# A nanobody on the helices and strand of a restriction endonuclease

The surface this nanobody covers is a patch of helices around a short beta strand, where greasy side chains sit among acidic and other polar ones. It belongs to a restriction endonuclease from Bacillota, and the sequence may be just one domain of the enzyme. None of these binders has been made or tested, so every structure and outcome here is a prediction.

The target: MQEEADAEFNHNDFIQQAKSMVEDAIGHLDPWEMQDLVAGILRAMGYQVRVSPKGPDGGVDILAHKDAFGFEKPVVKVQVKHRKDTSSAPEIQQLLGASPMGGSCIFVATGGFKSTAVKVAQQNDVKLIDLPGLADLLTDWYESLPNETKALIPMKKVYVPFK

The starting nanobody: QVQLVESGGGSVQAGGSLRLSCAASGVTSSIYSMGWFRQAPGKQREFVAAIRWRSGTTYYADSVKGRFTITRDNAKNTMYLQMDSLKPEDTAVYYCNAGLDYFILATDDYWGQGTQVTVSS

The predicted pose of the binder on its target:
Amino acid sequence: MQEEADAEFNHNDFIQQAKSMVEDAIGHLDPWEMQDLVAGILRAMGYQVRVSPKGPDGGVDILAHKDAFGFEKPVVKVQVKHRKDTSSAPEIQQLLGASPMGGSCIFVATGGFKSTAVKVAQQNDVKLIDLPGLADLLTDWYESLPNETKALIPMKKVYVPFK
Amino acid sequence: QVQLVESGGGSVQAGGSLRLSCAASGVTSSIYSMGWFRQAPGKQREFVAAIRWRSGTTYYADSVKGRFTITRDNAKNTMYLQMDSLKPEDTAVYYCNAGLDYFILATDDYWGQGTQVTVSS
Repeated sequence: MQEEADAEFNHNDFIQQAKSMVEDAIGHLDPWEMQDLVAGILRAMGYQVRVSPKGPDGGVDILAHKDAFGFEKPVVKVQVKHRKDTSSAPEIQQLLGASPMGGSCIFVATGGFKSTAVKVAQQNDVKLIDLPGLADLLTDWYESLPNETKALIPMKKVYVPFK
Repeated sequence: QVQLVESGGGSVQAGGSLRLSCAASGVTSSIYSMGWFRQAPGKQREFVAAIRWRSGTTYYADSVKGRFTITRDNAKNTMYLQMDSLKPEDTAVYYCNAGLDYFILATDDYWGQGTQVTVSS
């Protein structure tokens, strides 16, 4: 047995490598495919989803509705930033102020967030998802995705022996 | 029932160091993120640091960057906060937080009872 060590260490390294491959695959999407990916995941979770048309200054990329508590129709405003740059506090504030007013806010940024953005999100209860979080969300919900969403990032499960 | 237990708090002189620990028990699903928040008397609870559990990606408040280091031990479901170059303004109750969801700031998730850190001049 070579330098790949005992089975426990190889298994953990393999899992981390697989997660990195998923993150890399997400990173290769264009911005429109990225919005479609996030919308598809929300649909798999049971949301009714409306993706905003492309425009010069969209404050909300995705508007999601779900009777998550049985009898209410909560509005979820979702912004998706798919770029290498970190997302900023003004971008978080733009989402908070966007129509419709109220509702829950989720900000997805594959480039991550500046510290000031994290502070503003904390103060205003905005939920932040970075690239590792999106990769975990994608893998957890993958089997429930619509086929057109799976086609954006085709994946297979494999069995590996575990001690 | 998920429980978070902080330890390692105490008193130290300015310029000193402390290491906080937060152990999670009773977890029936994967931890996605863990973090530290702090609250000084009469102030709002503020974000200190967070770590994505699987990837190890870290986030820090500006006030602690370069002085504090967050790490984790996946096998023990334990997170650590190494606090160096402590200042009197770091005096606060430090709370551990764990998220079983996909968000960086897991304010809607599980919280510890807090551990006191006191930095005297």

Residues are numbered sequentially along each chain, with no antibody numbering scheme. Each mutant is built on the running best and compared with it, and swaps always belong to the binder.

## CDR3 and the target's strand

The binder's F103 rests against K127 and I129 on the target's strand. Is F103R predicted to bind more tightly than the starting design? No, it comes out weaker, with no reliable docked structure. Arginine probably suits this spot poorly because it trades a greasy ring for a positive charge beside a lysine.

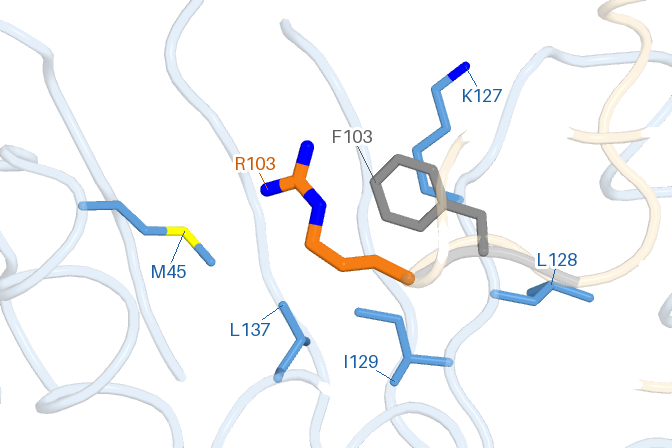
F103R near the target's K127 and I129, with the old side chain gray, the new one orange and target residues blue. Each close-up shows one of several predicted models, with close polar atoms joined by dashes; the text counts only contacts that most of the models share.

The binder's Y59 hydrogen-bonds to the target's D130, while its Y102 lies against D136, L137 and D140, hydrogen-bonding to the last. Is Y59E with Y102S and F103L an improvement? No, it is a predicted regression, and its placement is uncertain. Losing these rings and putting an acid near D130 could both hurt, but the swaps can't be judged separately.

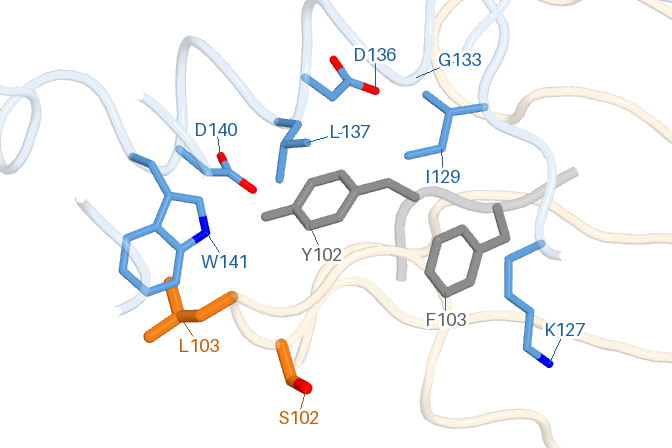
Y102S and F103L, laid onto the earlier design's pose, near the target's K127, I129, L137 and D140.

The binder's I104 touches the target's F113, L128 and D130, and its backbone hydrogen-bonds to that of L128. Does predicted binding go down after I104L? No, it goes up by a lot, and this becomes the running best. Leucine keeps the backbone bond and the contact with L128, but leaves F113 and D130. Elsewhere, the binder's R54 loses a backbone bond to Q16 and its L105 stops leaning on Q122. These contacts don't explain so large a gain.

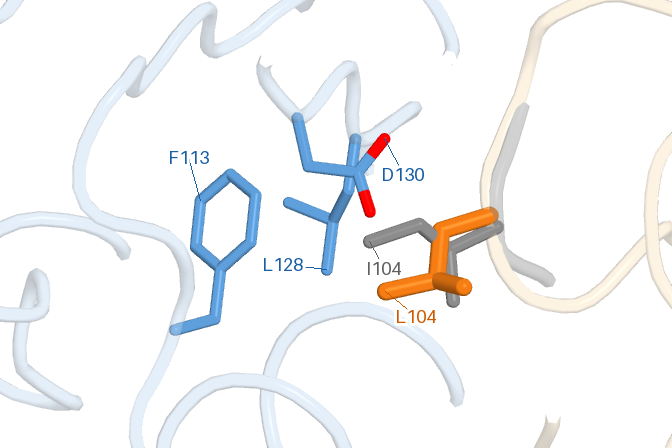
I104L among the target's F113, L128 and D130.

Next door, the binder's L105 sits against the target's V118. Will L105Y let the binder engage more strongly? No, far less strongly in the prediction, which settles on no dependable pose. A tyrosine may be awkward to accommodate against this helix.

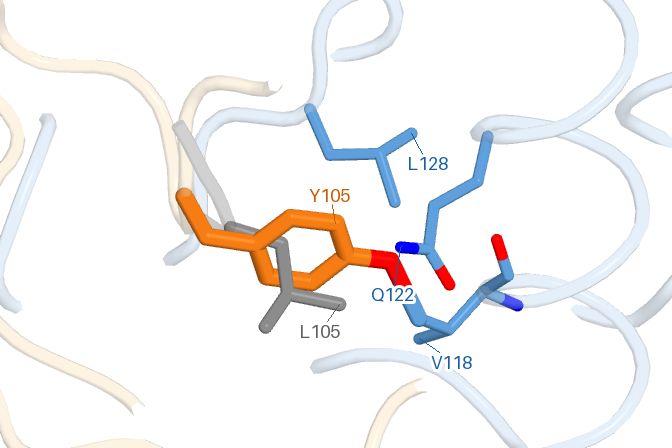
L105Y near the target's V118, Q122 and L128.

## Tyrosines facing the target's aspartates

The binder's Y32 and Y102 both hydrogen-bond to the target's D140, and F103 covers K127 and I129. Where does Y32W with Y102H and F103Y land relative to the running best? Far below it, by prediction, with no clear binding arrangement. All three positions stay aromatic, so a ring alone seems insufficient, though no single swap can be blamed.

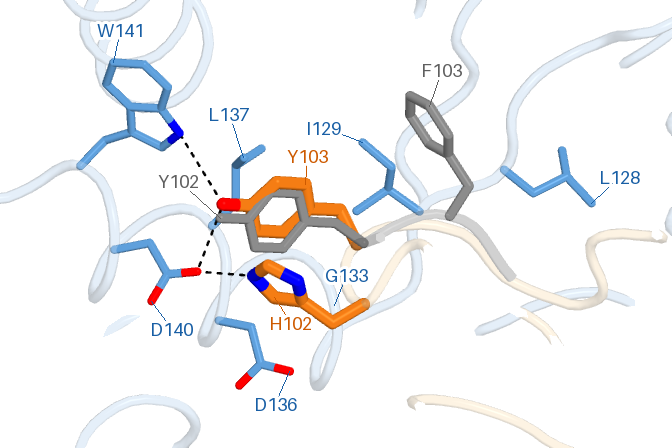
Y102H and F103Y near the target's I129, D136, L137 and D140.

Y59F removes only the hydroxyl from the binder tyrosine that hydrogen-bonds to the target's D130. Does it bind more tightly? No, predicted binding is much weaker, and the complex can't be placed with confidence. Since the ring is retained, the hydroxyl's bond to D130 is very likely important.

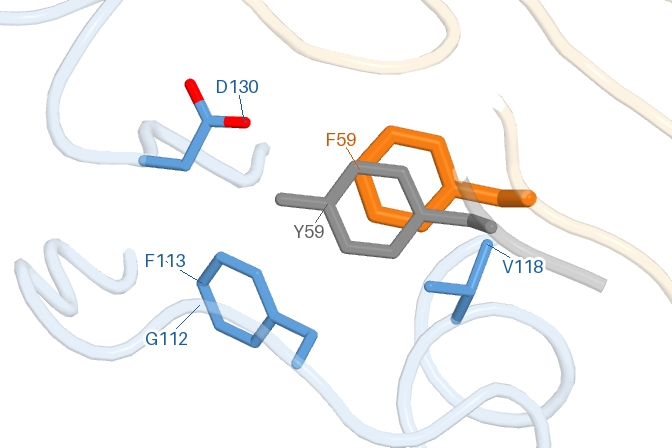
Y59F near the target's F113 and D130.

Y102V replaces the binder ring that spans the target's D136, L137 and D140, along with its hydrogen bond to D140. Is that an improvement? Yes, a predicted improvement, and it joins I104L in the running best. Valine nestles against the target's I129 and L137, while the binder's R54 gains a salt bridge to D140. The smaller side chain plausibly fits the greasy patch and frees the acid for a charged partner.

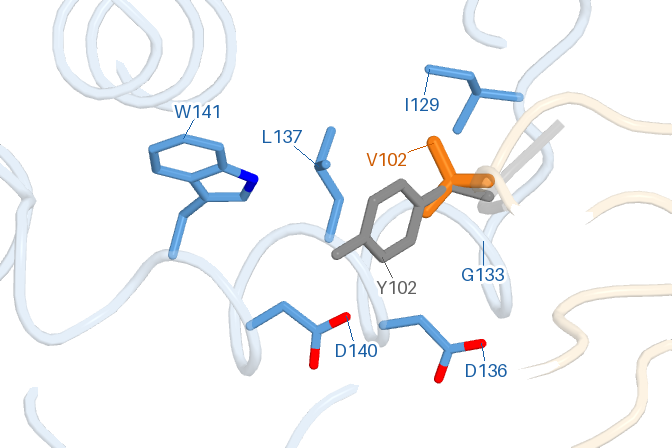
Y102V among the target's I129, L137 and D140.

## CDR2 around the target's P132

The binder's T57 leans on the target's P132. Does predicted binding drop with T57D? Yes, steeply, and no convincing pose remains. Aspartate offers little to a proline ring, and its charge may be unwelcome on a surface already rich in acids.

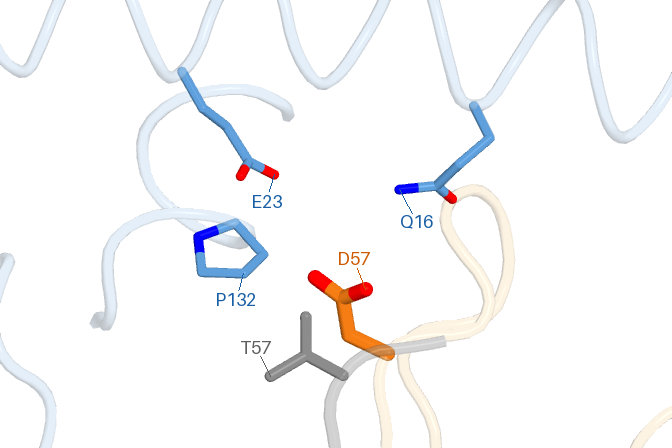
T57D near the target's Q16, E23 and P132.

The binder's S55 also touches P132. In CDR3, F103 contacts the target's I106, K127 and I129, and L104 pairs with L128. Will S55L with F103I and L104Y strengthen the grip? No, it is predicted to be far weaker, with the docking unresolved. Extra bulk at 55 or 104 could crowd the interface, but the loss of the ring at 103 is mixed in.

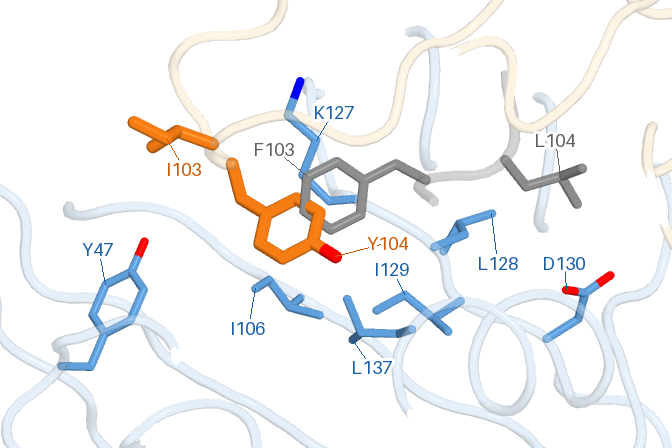
L104Y and F103I, laid onto the earlier design's pose, near the target's K127, L128, I129 and D130.

S55N alone keeps the binder's residue beside P132 polar but enlarges it. Where does it land? Far below the running best in predicted binding, without a trustworthy structure. The position may be tuned closely to serine's size and shape.

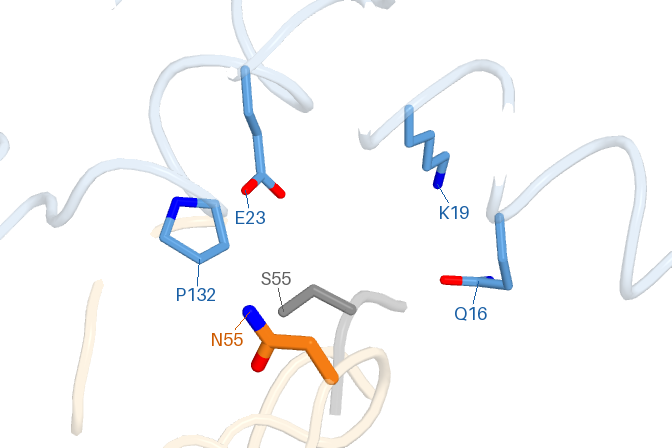
S55N near the target's Q16, K19, E23 and P132.

## CDR1 and the far end of CDR3

The binder's Y32 touches the target's D136 and hydrogen-bonds to D140, F103 lies along the strand, and D108 forms a salt bridge with K127. Does Y32K with F103Y and D108Q bind more tightly? No, it is predicted to bind much more weakly, and its position is uncertain. Lysine near the acids sounds attractive, but any benefit may be outweighed by losing the tyrosine and the salt bridge.

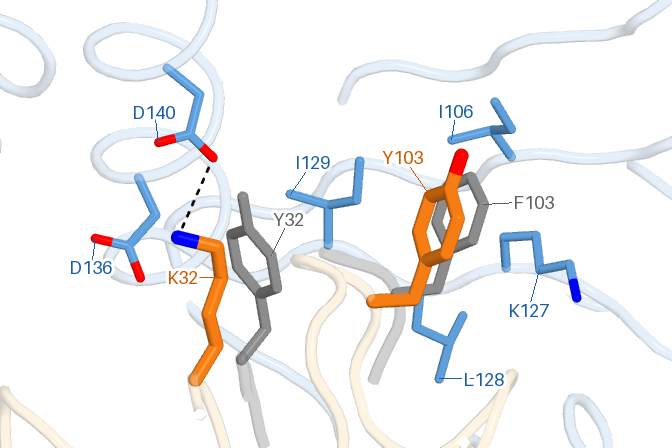
F103Y and Y32K near the target's K127, I129, D136 and D140.

The binder's T107 touches the target's Q122 and hydrogen-bonds to D125, while Y32 holds D140 and L104 holds L128. Is Y32T with L104V and T107M an improvement? No, it is a large predicted regression with no settled pose. Shortening the side chains at 32 and 104 and removing the hydroxyl at 107 could each contribute.

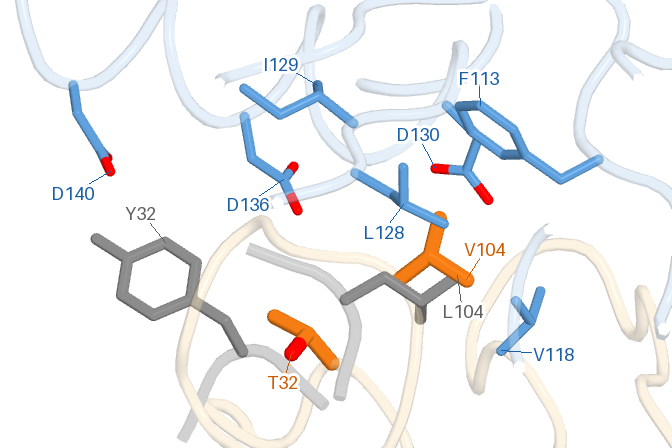
L104V and Y32T near the target's F113, L128, D136 and D140.

The binder's S33 makes no lasting contact with the target. Does predicted binding fall after S33L? No, it stays about level, and the swap is not kept. Leucine doesn't engage the target either, which probably explains the tie, although the binder's R54 loses a salt bridge to D136 and approaches the like-charged K19.

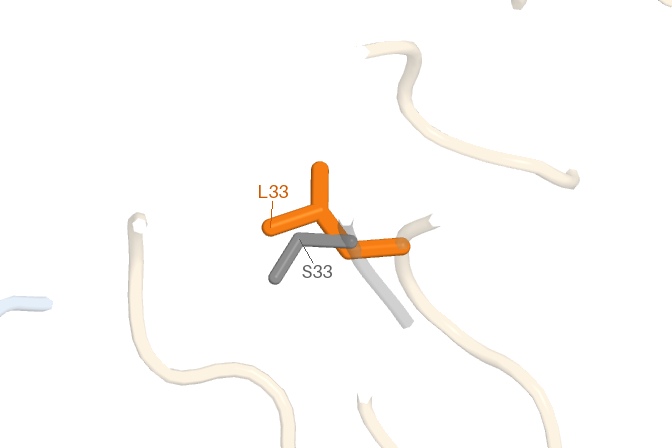
S33L, with no target residue close enough to be drawn.

## CDR2 and CDR3 across the patch

S55G strips the side chain from the binder's serine beside P132. Will the binder engage more strongly? No, the prediction is far weaker. Glycine only grazes the target's Q16. The binder's V102 gains contact with D136, but T57 leaves P132, and R54 loses its contact with D136 and its salt bridge to D140. Serine may therefore help hold the loop so that its neighbors reach their partners.

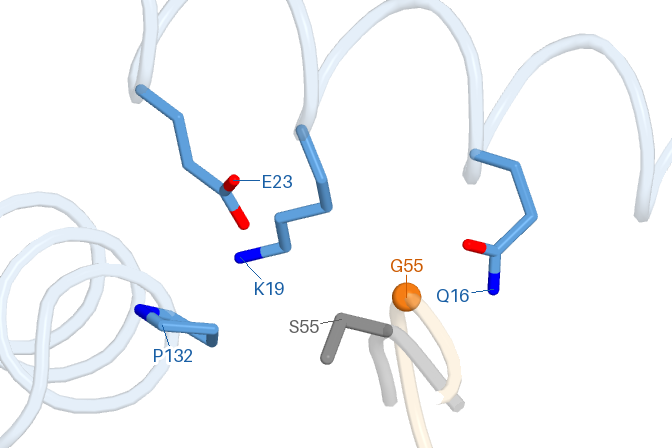
S55G near the target's Q16, K19, E23 and P132.

The binder's T58 has no steady target contact, V102 sits on I129 and L137, and the backbone of L105 hydrogen-bonds to Q122. Where does T58L with V102F and L105Y land? Far below the running best, as modelled. L58 still finds no partner, F102 meets the target's D136, L137 and D140, and Y105 meets V118 and Q122. The binder's R54 slips off D136 toward K19, and F103 loses the target's I106. The rings may be displacing useful contacts, and L105Y has already fared badly alone.

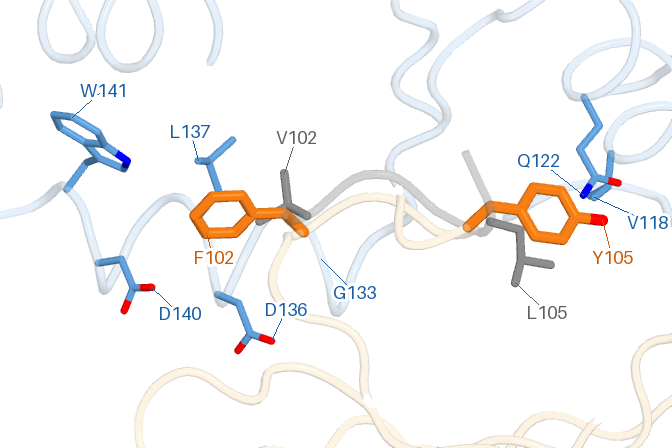
V102F and L105Y near the target's V118, Q122, L137 and D140.

The binder's W53 has no consistent target contact, L104 pairs with L128, and L105 makes its backbone bond to Q122. Does W53L with L104I and L105P bind more tightly? Yes, it is predicted to, and all three swaps enter the running best.

The pose shifts. L53 makes no steady contact, the restored I104 touches the target's F113 and D130 while keeping the backbone bond to L128, and P105 rests on Q122. The binder's R54 gains a hydrogen bond to T139 and its T107 reaches K127, though R54 no longer presses against D136 and F103 leaves I106. Proline may stiffen CDR3 helpfully, but no swap can claim the credit. Leucine was better at 104 earlier, so the preference there may depend on its surroundings.

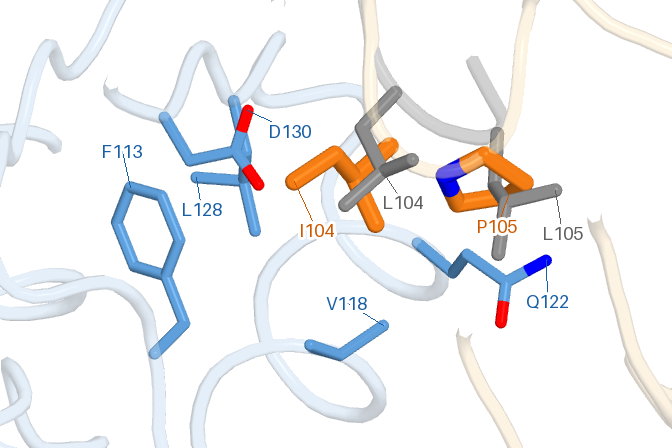
L104I and L105P near the target's F113, Q122, L128 and D130.

In this pose, the binder's S55 only brushes the target's Q16, K19, E23 and P132. Is S55G an improvement now? No, it is a large predicted regression, and no reliable complex emerges. Such light contacts hardly account for that, which again suggests that serine supports the loop's shape.

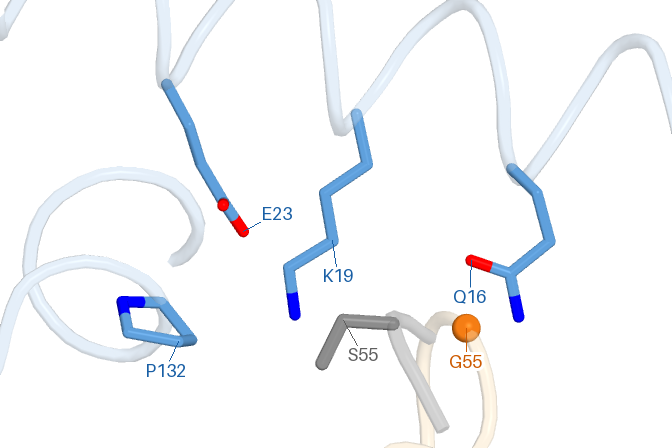
S55G beside the target's Q16, K19, E23 and P132.

The binder's I31, T58 and G99 all lack steady contact with the target. Does predicted binding go down with I31L, T58L and G99S together? Yes, a long way. The new residues make no steady contact either, but the binder's R54 loses its salt bridge to D136 and its hydrogen bond to T139, and settles against K19. The effect is presumably indirect, through the conformation of the loops.

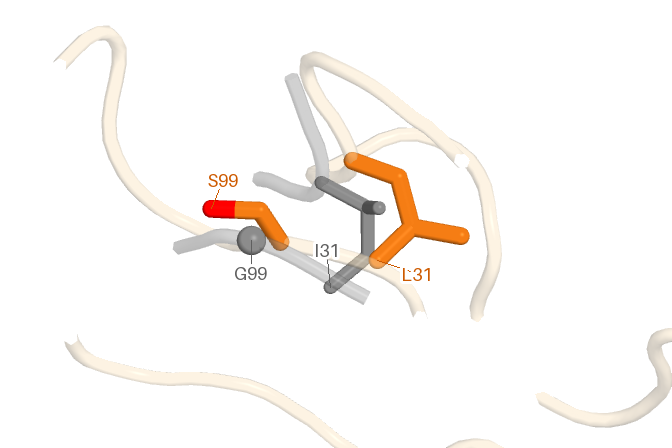
I31L and G99S, with no target residue close enough to be drawn.

## What this surface asks of a binder

The best design overall differs from the start by W53L, Y102V and L105P, with position 104 back at isoleucine. It is predicted to bind far better than the starting nanobody, and its interface is modelled with confidence.

Its sequence: QVQLVESGGGSVQAGGSLRLSCAASGVTSSIYSMGWFRQAPGKQREFVAAIRLRSGTTYYADSVKGRFTITRDNAKNTMYLQMDSLKPEDTAVYYCNAGLDVFIPATDDYWGQGTQVTVSS

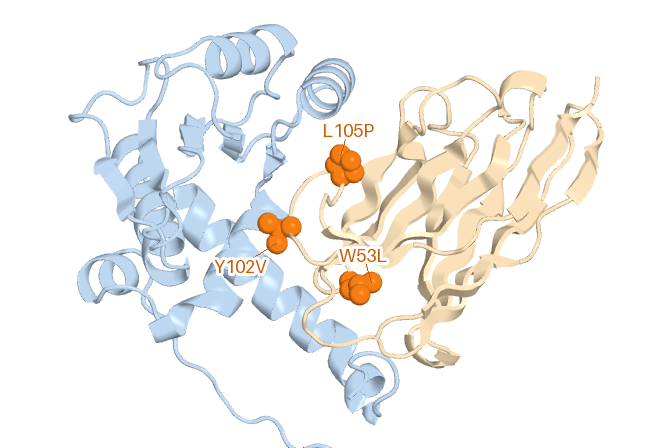
The whole final complex, with the target pale blue, the binder pale orange and side chains that differ from the start as orange spheres.

The predictions favor a greasy CDR3 lying along the target's strand. That means a compact valine at 102 for I129 and L137, phenylalanine at 103 over K127 and I129, and isoleucine or leucine at 104 with its backbone bonded to L128. At 105, leucine and proline both appear in favored designs near Q122, whereas tyrosine does not.

Around that core, they favor hydrogen-bond donors and positive charges for the target's aspartates. The binder's Y59 and R52 meet D130, its Y32 meets D140, and its R54 bridges D136 and D140. Y59's hydroxyl has the most direct support, since removing it alone is so costly. The binder's T57 against P132 and D62 bonded to S115 complete the contact.

The predictions argue against arginine at 103, aspartate at 57, and replacing S55 with something either smaller or larger. They also counsel care away from the interface, where swaps can pull R54 off the target's acids without touching the target themselves.